# Fitting an antibody to a nucleotidyl transferase domain

How can an antibody cover exposed hydrophobic side chains while also satisfying the charged groups beside them? That is the problem at this site on a polymerase nucleotidyl transferase domain-containing protein from Hyphomicrobiales, where a helix carrying both adjoins a loop and a strand.

Target sequence: MRRDELIEGILAEADAIRALGATALYIFGSRARDEARDDSDLDAYVDVAPERFGLVELVRLEDLLKSALQIEVQLSTRDALHPRLRARIEREAVRVL

Starting antibody Fv: VH: QVQLQESGPGLVKPSETLSLTCTVSGFSEGAYLDHWVRQAPGKGLEWLGVILSSGTSFYNTPFTSRLTISVDTSKNQFSLKLSSVTAADTAVYYCARIDTDGNAHWGQGTLVTVSS VL: EIVLTQSPDFQSVTPKEKVTITCRASQSVGNFLHWYQQKPDQSPKLLIKHASTLVSGIPSRFSGSGSGTDFTLTINSLEAEDAATYYCQQMSKSTATFGQGTKLEIK

Folding the sequences together gives this model.
Amino acid sequence: MRRDELIEGILAEADAIRALGATALYIFGSRARDEARDDSDLDAYVDVAPERFGLVELVRLEDLLKSALQIEVQLSTRDALHPRLRARIEREAVRVL
Amino acid sequence: QVQLQESGPGLVKPSETLSLTCTVSGFSEGAYLDHWVRQAPGKGLEWLGVILSSGTSFYNTPFTSRLTISVDTSKNQFSLKLSSVTAADTAVYYCARIDTDGNAHWGQGTLVTVSS
Amino acid sequence: EIVLTQSPDFQSVTPKEKVTITCRASQSVGNFLHWYQQKPDQSPKLLIKHASTLVSGIPSRFSGSGSGTDFTLTINSLEAEDAATYYCQQMSKSTATFGQGTKLEIK
């Protein structure tokens, strides 16, 4: 799946994503660079409303995206990005929502 | 009847890697959150990290450089590897599975001693 | 990082008394706050999920309240079997950290 198709697929689920407590969604890594192999995971992170978003919502959001895009998803929150990589990831990320 | 069982060596030498496996039985279906938690003798519960059924993992900040949690869904197992251990890593290690309804299932715990 | 601070650390209590344990989060965790009981040499046992929802099979003398940053576990009429250590746990965002624990002993 090409990046433009990924972005369209995520946007089609925007209301459901927000209903789960995400306030923004970013993609990064090989799929964001349009360099992914067909079996590559989607790397993404979200900003969240902490009053409405926990680990259960995170797993539900992964399942939503996996179902909508038919690819494996590695989803994080911004503050859970690996400390050594966070600044780099934030610089390369593409905001979708 | 969901049941969790920790397995692995009870004695690990300093500077080596602590390796544990949790085997899950009786779970029917659905997404889940697989946690590792430890408890040093006489101390409180310390969350180490979680792995989702998808393979996505999150670690407690002090452990990000030493801890790896992995899942093998075909065996209904998830594992912990903690590298470069010291005596401070001596603890009872628990595995736990949380379902999307918030129900929790814990293993019995296994003592791992780090000693020469 | 979210830090949970419980109060008190320790309490010696008489059976049939009402017991209150508090948990304060360093930042809001919504209702993603859970309470565990742990007896010596046993695994933790979930009592309350989502701040106030009693888990099936847990006696009704246990209750939870609060949201955001301030939470309370209440035991309305303490029984001898309730002697244990109690932990709050937050599961907001992508972490699942515990408070330091509150030990209850029976006089």
């Amino acid at each position: 799946m090409r990046r433009d198709e990924l972005i369209e697929g995520i946007l089609a689920e925007a209301d459901a994503i927000r209903a789960l407590g995400a306030t923004a969604l970013y993609i990064f890594g090989s799929r964001a660079r349009d360099e992914a192999r067909d079996d590559s995971d989607l790397d993404a992170y979200v900003d969240v409303a902490p009053e409405r978003f926990g680990l259960v919502e995170l797993v539900r959001l992964e399942d939503l995206l996996k179902s909508a895009l038919q690819i494996e998803v590695q989803l994080s929150t911004r503050d859970a990005l690996h400390p050594r990589l966070r600044a780099r990831i934030e610089r390369e990320a593409v905001r979708v929502l | 009847q969901v049941q969790l069982q920790e397995s692995g060596p009870g004695l690990v030498k300093p500077s080596e890697t602590l390796s544990l496996t949790c085997t899950v039985s009786g779970f029917s279906e659905g997404a889940y959150l697989d946690h590792w938690v430890r408890q040093a003798p006489g101390k409180g519960l310390e969350w180490l990290g979680v792995i989702l059924s998808s393979g996505t993992s999150f670690y407690n900040t002090p452990f990000t450089s030493r801890l790896t949690i992995s899942v093998d869904t075909s065996k209904n197992q998830f594992s912990l590897k903690l590298s470069s251990v010291t005596a401070a890593d001596t603890a009872v290690y628990y595995c736990a599975r949380i379902d999307t309804d918030g129900n929790a299932h814990w293993g019995q715990g296994t003592l791992v001693t780090v000693s020469s | 990082e979210i830090v949970l601070t419980q109060s008190p650390d320790f309490q010696s209590v008489t059976p049939k008394e009402k017991v209150t344990i508090t948990c304060r989060a360093s930042q809001s965790v919504g209702n993603f706050l859970h309470w565990y009981q742990q007896k010596p040499d046993q695994s933790p046992k979930l009592l309350i999920k989502h701040a106030s929802t009693l888990v099936s099979g847990i006696p009704s003398r246990f209750s939870g309240s609060g949201s955001g940053t301030d939470f309370t576990l209440t035991i309305n009429s303490l029984e001898a079997e309730d002697a244990a250590t109690y932990y709050c746990q937050q599961m907001s965002k992508s972490t699942a950290t515990f408070g330091q624990g509150t030990k209850l002993e029976i006089k």

Antibody residues are marked heavy or light, and all others belong to the target. Numbering is sequential along each chain. Structures and outcomes alike are model predictions, so experiments might tell a different story.

The starting design is the initial running best. Its heavy chain covers helix residues L55, L58 and V59, while its light chain meets the loop from E51 to G54.

## Candidate 1

Q: What does heavy Y32N do in CDR-H1?

A: It is predicted to be tolerated. The tyrosine only grazes V59 and the asparagine finds no lasting partner, so the ring probably contributes little. The running best is unchanged.

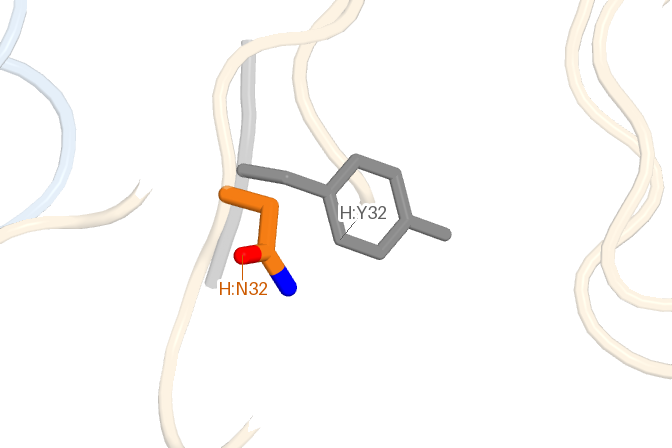
Heavy Y32N is shown with the old side chain gray and the new one orange; target residues, blue elsewhere, are too distant to appear. Here and below, any dashes link polar atoms that lie close in one sampled model; the text goes by what most predictions agree on, which may be fewer bonds.

## Candidate 2

Q: How does heavy S54T fare with light G30P?

A: Predicted affinity is far lower, and the pair is dropped. Originally, heavy S54 hydrogen-bonds to E62 and light G30 brushes E51. The variant cannot be placed reliably, so its contacts offer no explanation. Proline may restrict CDR-L1, or threonine may crowd CDR-H2.

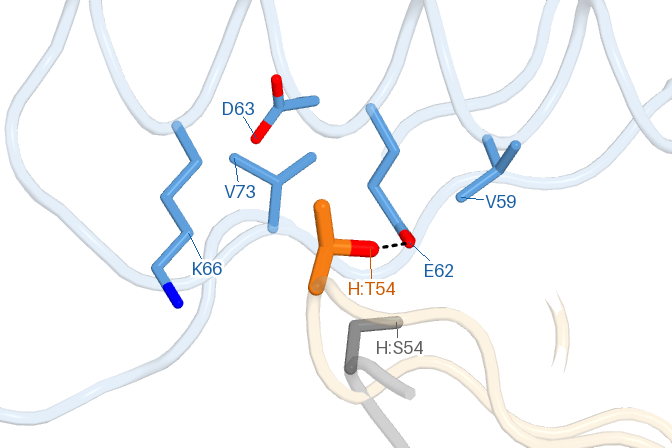
Heavy S54T is shown with target V59, E62, D63, K66 and V73.

## Candidate 3

Q: What follows from light T95R in CDR-L3?

A: Predicted affinity holds level. Threonine lightly touches L55, whereas arginine rests against A80, a new contact with no evident benefit. The running best keeps threonine.

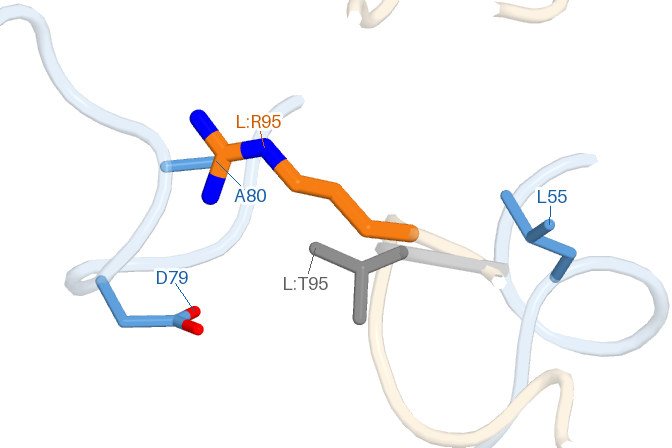
Light T95R appears beside target L55, D79 and A80.

## Candidate 4

Q: What happens with heavy S54W and light K93N?

A: They are predicted to impair binding and are set aside. Tryptophan trades serine's hydrogen bond to E62 for packing across the helix and strand, plus hydrogen bonds to Q74 and L75. Asparagine keeps the backbone bonds to F53 and L55 but loses lysine's V48 contact and D79 salt bridge. The added surface apparently fails to offset the costs, though neither edit is isolated.

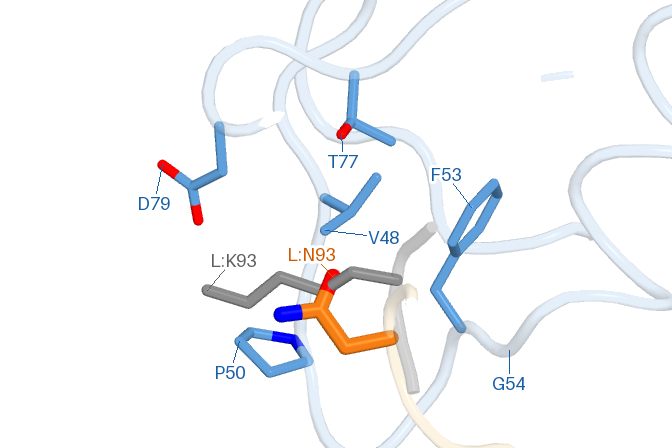
Light K93N is drawn with target residues including V48, F53 and D79.

## Candidate 5

Q: How does CDR-H1 take heavy A31N and heavy L33Y?

A: The pair is predicted to be tolerated, without replacing the running best. Both positions give up V59: asparagine skims D63, while tyrosine keeps L55 and reaches V56. Light M91 also loses its backbone bond to L55. Gains and losses may cancel.

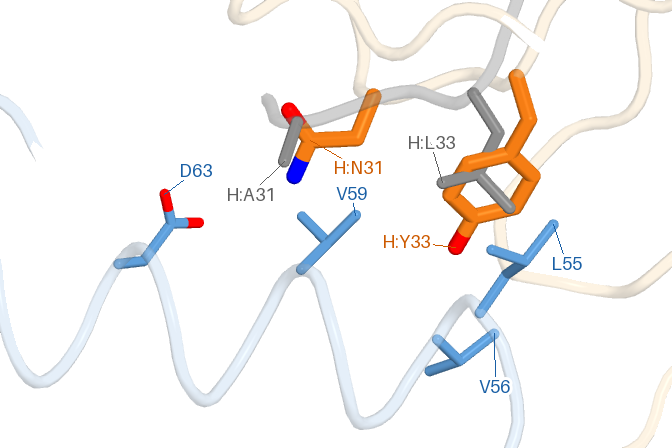
Heavy L33Y and heavy A31N appear with target L55, V56, V59 and D63.

## Candidate 6

Q: What is the effect of heavy L52H in CDR-H2?

A: It is predicted to be damaging, so leucine stays. Histidine retains the V59 contact, adds L58 and hydrogen-bonds to E62, while light K93 loses its D79 salt bridge. Burying a polar ring against hydrophobic side chains may cost more than the hydrogen bond repays.

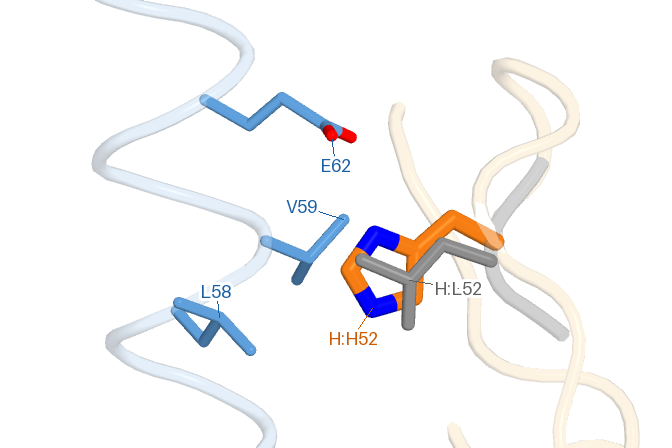
Heavy L52H is shown beside target L58, V59 and E62.

## Candidate 7

Q: Where do heavy G30S and light S92L lead?

A: They are predicted to improve binding, and both enter the running best. Heavy S30 just reaches D63, where glycine has no stable contact. In CDR-L3, leucine exchanges a hydrogen bond to the P50 backbone for packing against E51. Light S28 also settles against E51, while light K93 leaves V48. Glutamate's methylene groups may suit leucine, but the gain belongs to the pair.

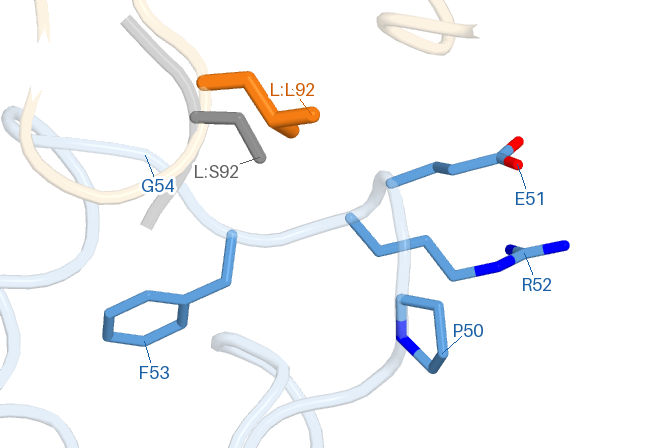
Light S92L appears with target P50 through G54.

## Candidate 8

Q: What about light M91E and light K93N, both in CDR-L3?

A: Predicted affinity is higher, making this the running best. Methionine's backbone bond to L55 gives way to hydrogen bonds from the glutamate side chain to the L55 and V56 backbone, with packing against G54 and L55. Exposed amides at a helix's start can welcome a carboxylate, perhaps offsetting repulsion from nearby E57. Asparagine preserves lysine's backbone bonds to F53 and L55. Either edit could supply the gain.

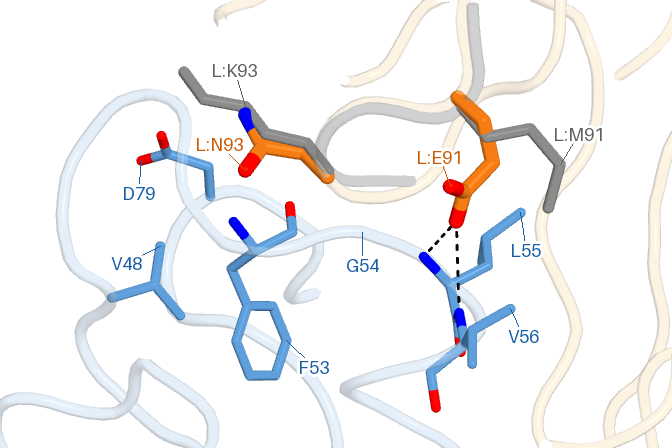
Light M91E and light K93N are drawn with target residues including F53, G54, L55 and V56.

## Candidate 9

Q: How do light F32Y and light E91D compare?

A: Predicted binding is about the same, and neither is kept. In CDR-L1, tyrosine maintains the ring's packing and adds hydrogen bonds to E57 and the R52 backbone. The shorter aspartate loses glutamate's side-chain contacts, making only a backbone bond to L55. The effects may balance, or both may be small.

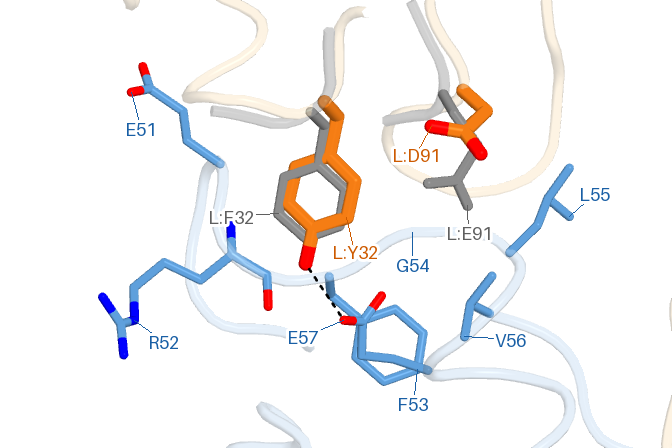
Light F32Y and light E91D appear with target E51 through E57.

## Candidate 10

Q: What comes of heavy A31N with heavy L33F?

A: They are predicted to impair binding greatly and are discarded. Asparagine turns alanine's D63 contact into a hydrogen bond and touches V59. Phenylalanine meets L55, V56 and V59, as leucine does. Elsewhere, heavy F58 gains S76, but heavy S54 loses its backbone bond to Q74, and packing disappears between heavy T100 and R60 and between light F32 and E57. These scattered losses suggest a shifted fit.

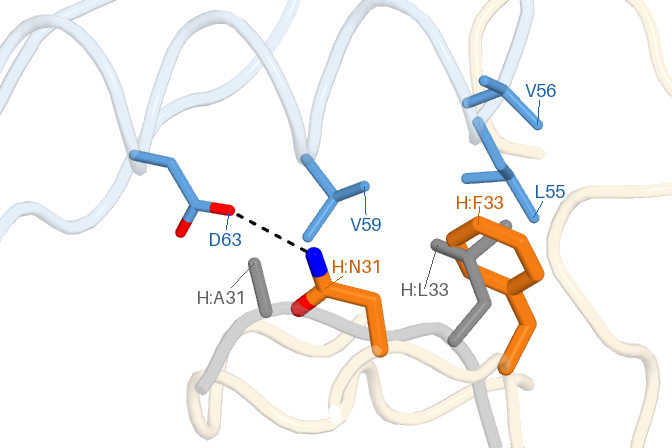
Heavy L33F and heavy A31N are shown with target L55, V56, V59 and D63.

## Candidate 11

Q: What does light E91S do alone?

A: It is predicted to be tolerated, though the running best retains glutamate. Serine makes just a backbone bond to L55. Glutamate's extra bonds therefore seem to bring little net benefit, perhaps because its charge sits near E57.

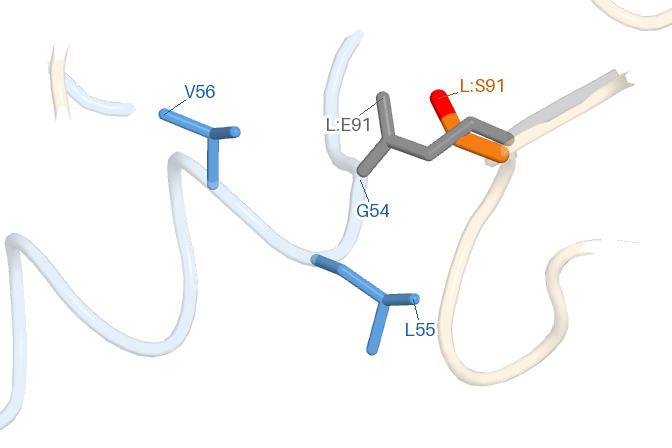
Light E91S appears beside target G54, L55 and V56.

## Candidate 12

Q: How does heavy D99Y, in CDR-H3, combine with light L92V?

A: Predicted affinity is much lower, and the running best stands. Beforehand, aspartate grazes V56 and leucine lies against E51. No dependable arrangement emerges for the variant, leaving the cause unresolved.

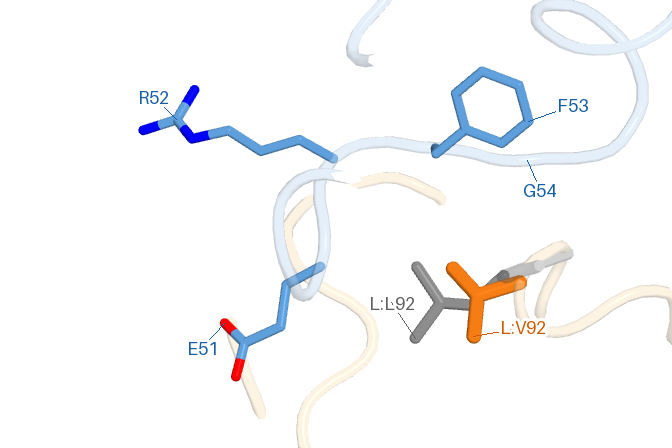
Light L92V is laid onto the earlier design's pose beside target E51 through G54.

## Candidate 13

Q: What if CDR-H2 carries heavy V50F and heavy T56Y?

A: The combination is predicted to be damaging and is not adopted. Phenylalanine still meets L55, but tyrosine swaps threonine's hydrogen bonds to E62 and Q74 for packing against L58 and S76. Despite gains elsewhere, heavy L33 loses V56 and V59, and heavy F58 loses L55. The larger rings may push their neighbours off the helix.

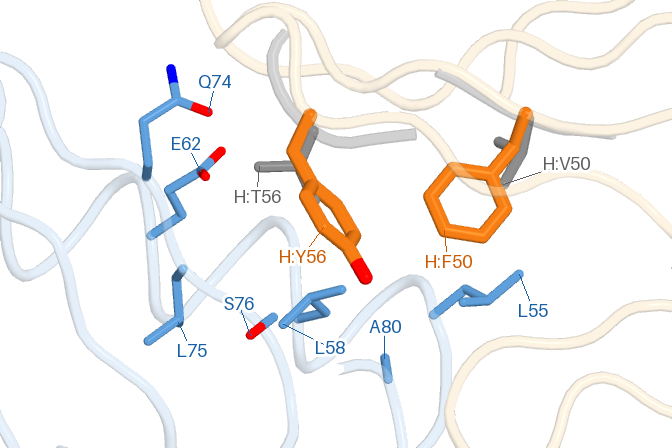
Heavy T56Y and heavy V50F appear with target residues including L55, L58, E62, Q74 and S76.

## Candidate 14

Q: What does light S94T change in CDR-L3?

A: It is predicted to be advantageous and joins the running best. Serine only brushes L55 and A80, whereas threonine sits against A80. Its extra methyl group plausibly fills a small gap.

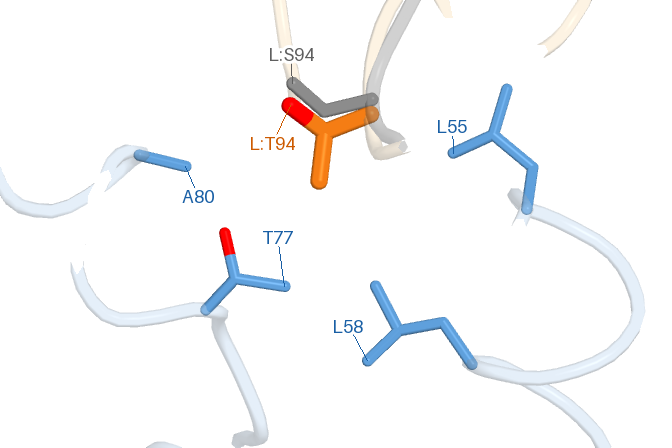
Light S94T is shown with target L55, L58, T77 and A80.

## Candidate 15

Q: How do heavy G55V and light S28L fare?

A: Predicted affinity hardly moves, so neither is carried forward. Valine, like glycine, only skims Q74, and leucine keeps serine's E51 packing without its hydrogen bond. Heavy S54 and heavy T56 lose their bonds to Q74 while heavy F58 gains S76, suggesting that those bonds are replaceable.

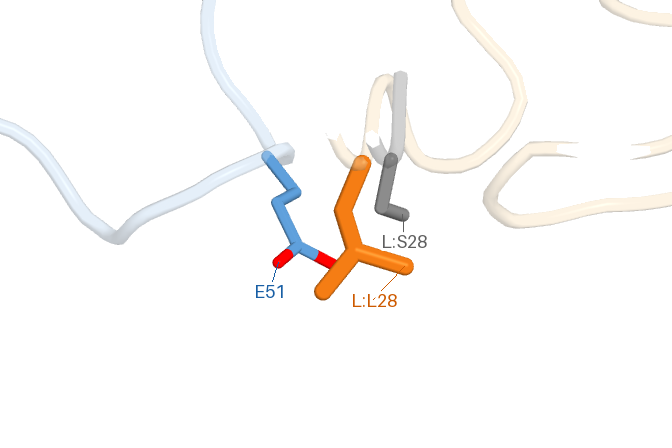
Light S28L appears beside target E51.

## Candidate 16

Q: What results from light G30N with light T94N?

A: The pair is predicted to be severely damaging and is dropped. Light N30 gains packing and a hydrogen bond at E51, and heavy S30 bonds to D63. However, light N94 only grazes threonine's partner A80, and backbone bonds from light N93 to L55 and heavy T56 to Q74 vanish. A polar amide may fit poorly beside A80, though losing glycine could also matter.

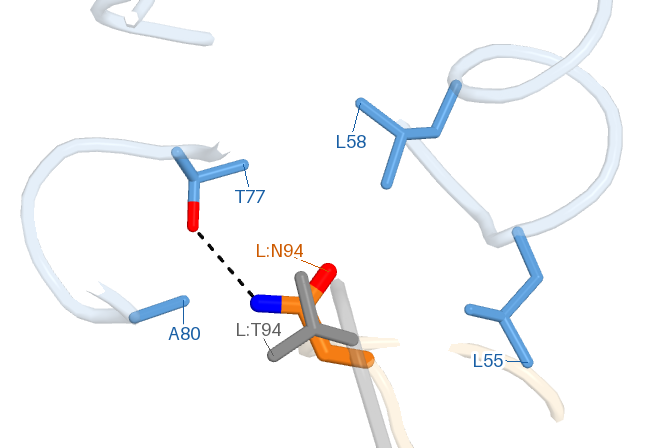
Light T94N is drawn with target L55, L58, T77 and A80.

## Candidate 17

Q: What does heavy S30T do in CDR-H1?

A: Predicted binding is essentially unchanged, and serine stays. Both residues scarcely reach D63, so the added methyl probably has little to press against.

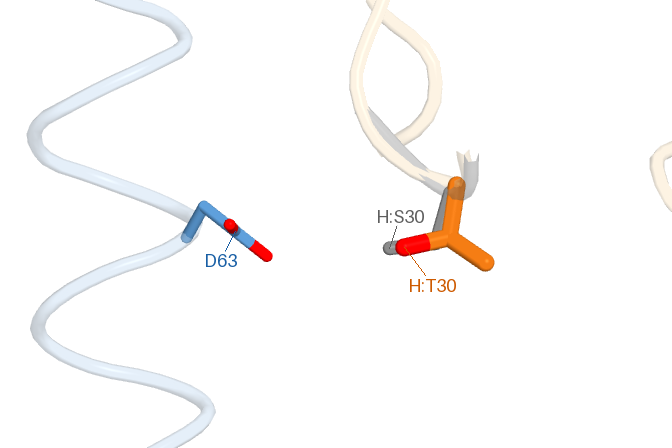
Heavy S30T appears beside target D63.

## What the predictions favor

The overall best is candidate 14, with far higher predicted affinity than the start. It carries heavy G30S and light M91E, S92L, K93N and S94T.

Final sequence: VH: QVQLQESGPGLVKPSETLSLTCTVSGFSESAYLDHWVRQAPGKGLEWLGVILSSGTSFYNTPFTSRLTISVDTSKNQFSLKLSSVTAADTAVYYCARIDTDGNAHWGQGTLVTVSS VL: EIVLTQSPDFQSVTPKEKVTITCRASQSVGNFLHWYQQKPDQSPKLLIKHASTLVSGIPSRFSGSGSGTDFTLTINSLEAEDAATYYCQQELNTTATFGQGTKLEIK

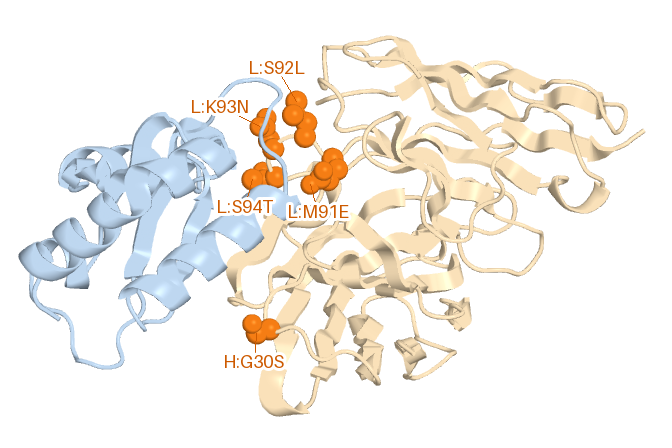
The whole complex shows the target in pale blue, the antibody in pale orange and side chains differing from the start as orange spheres.

Over the hydrophobic face formed by L55, V56, L58 and V59, the predictions favor aliphatic side chains at heavy 33, 50 and 52, alongside heavy F58. Small hydroxyl residues at heavy 54 and 56 serve the neighbouring E62.

Along the target loop, they favor an aromatic ring at light 32, leucine at light 92 against E51, and backbone pairing from light 93 to F53 and L55. Light 91 accepts glutamate or serine. Threonine at light 94, against A80, is the only gain traced to a single edit.

They disfavor histidine at heavy 52 and paired aromatics at heavy 50 and 56. Replacing heavy S54, heavy D99 or light G30, or pairing heavy A31N with heavy L33F, also warrants caution, although that evidence comes from combined edits. Overall, the models prefer side chains that fit without displacing their neighbours.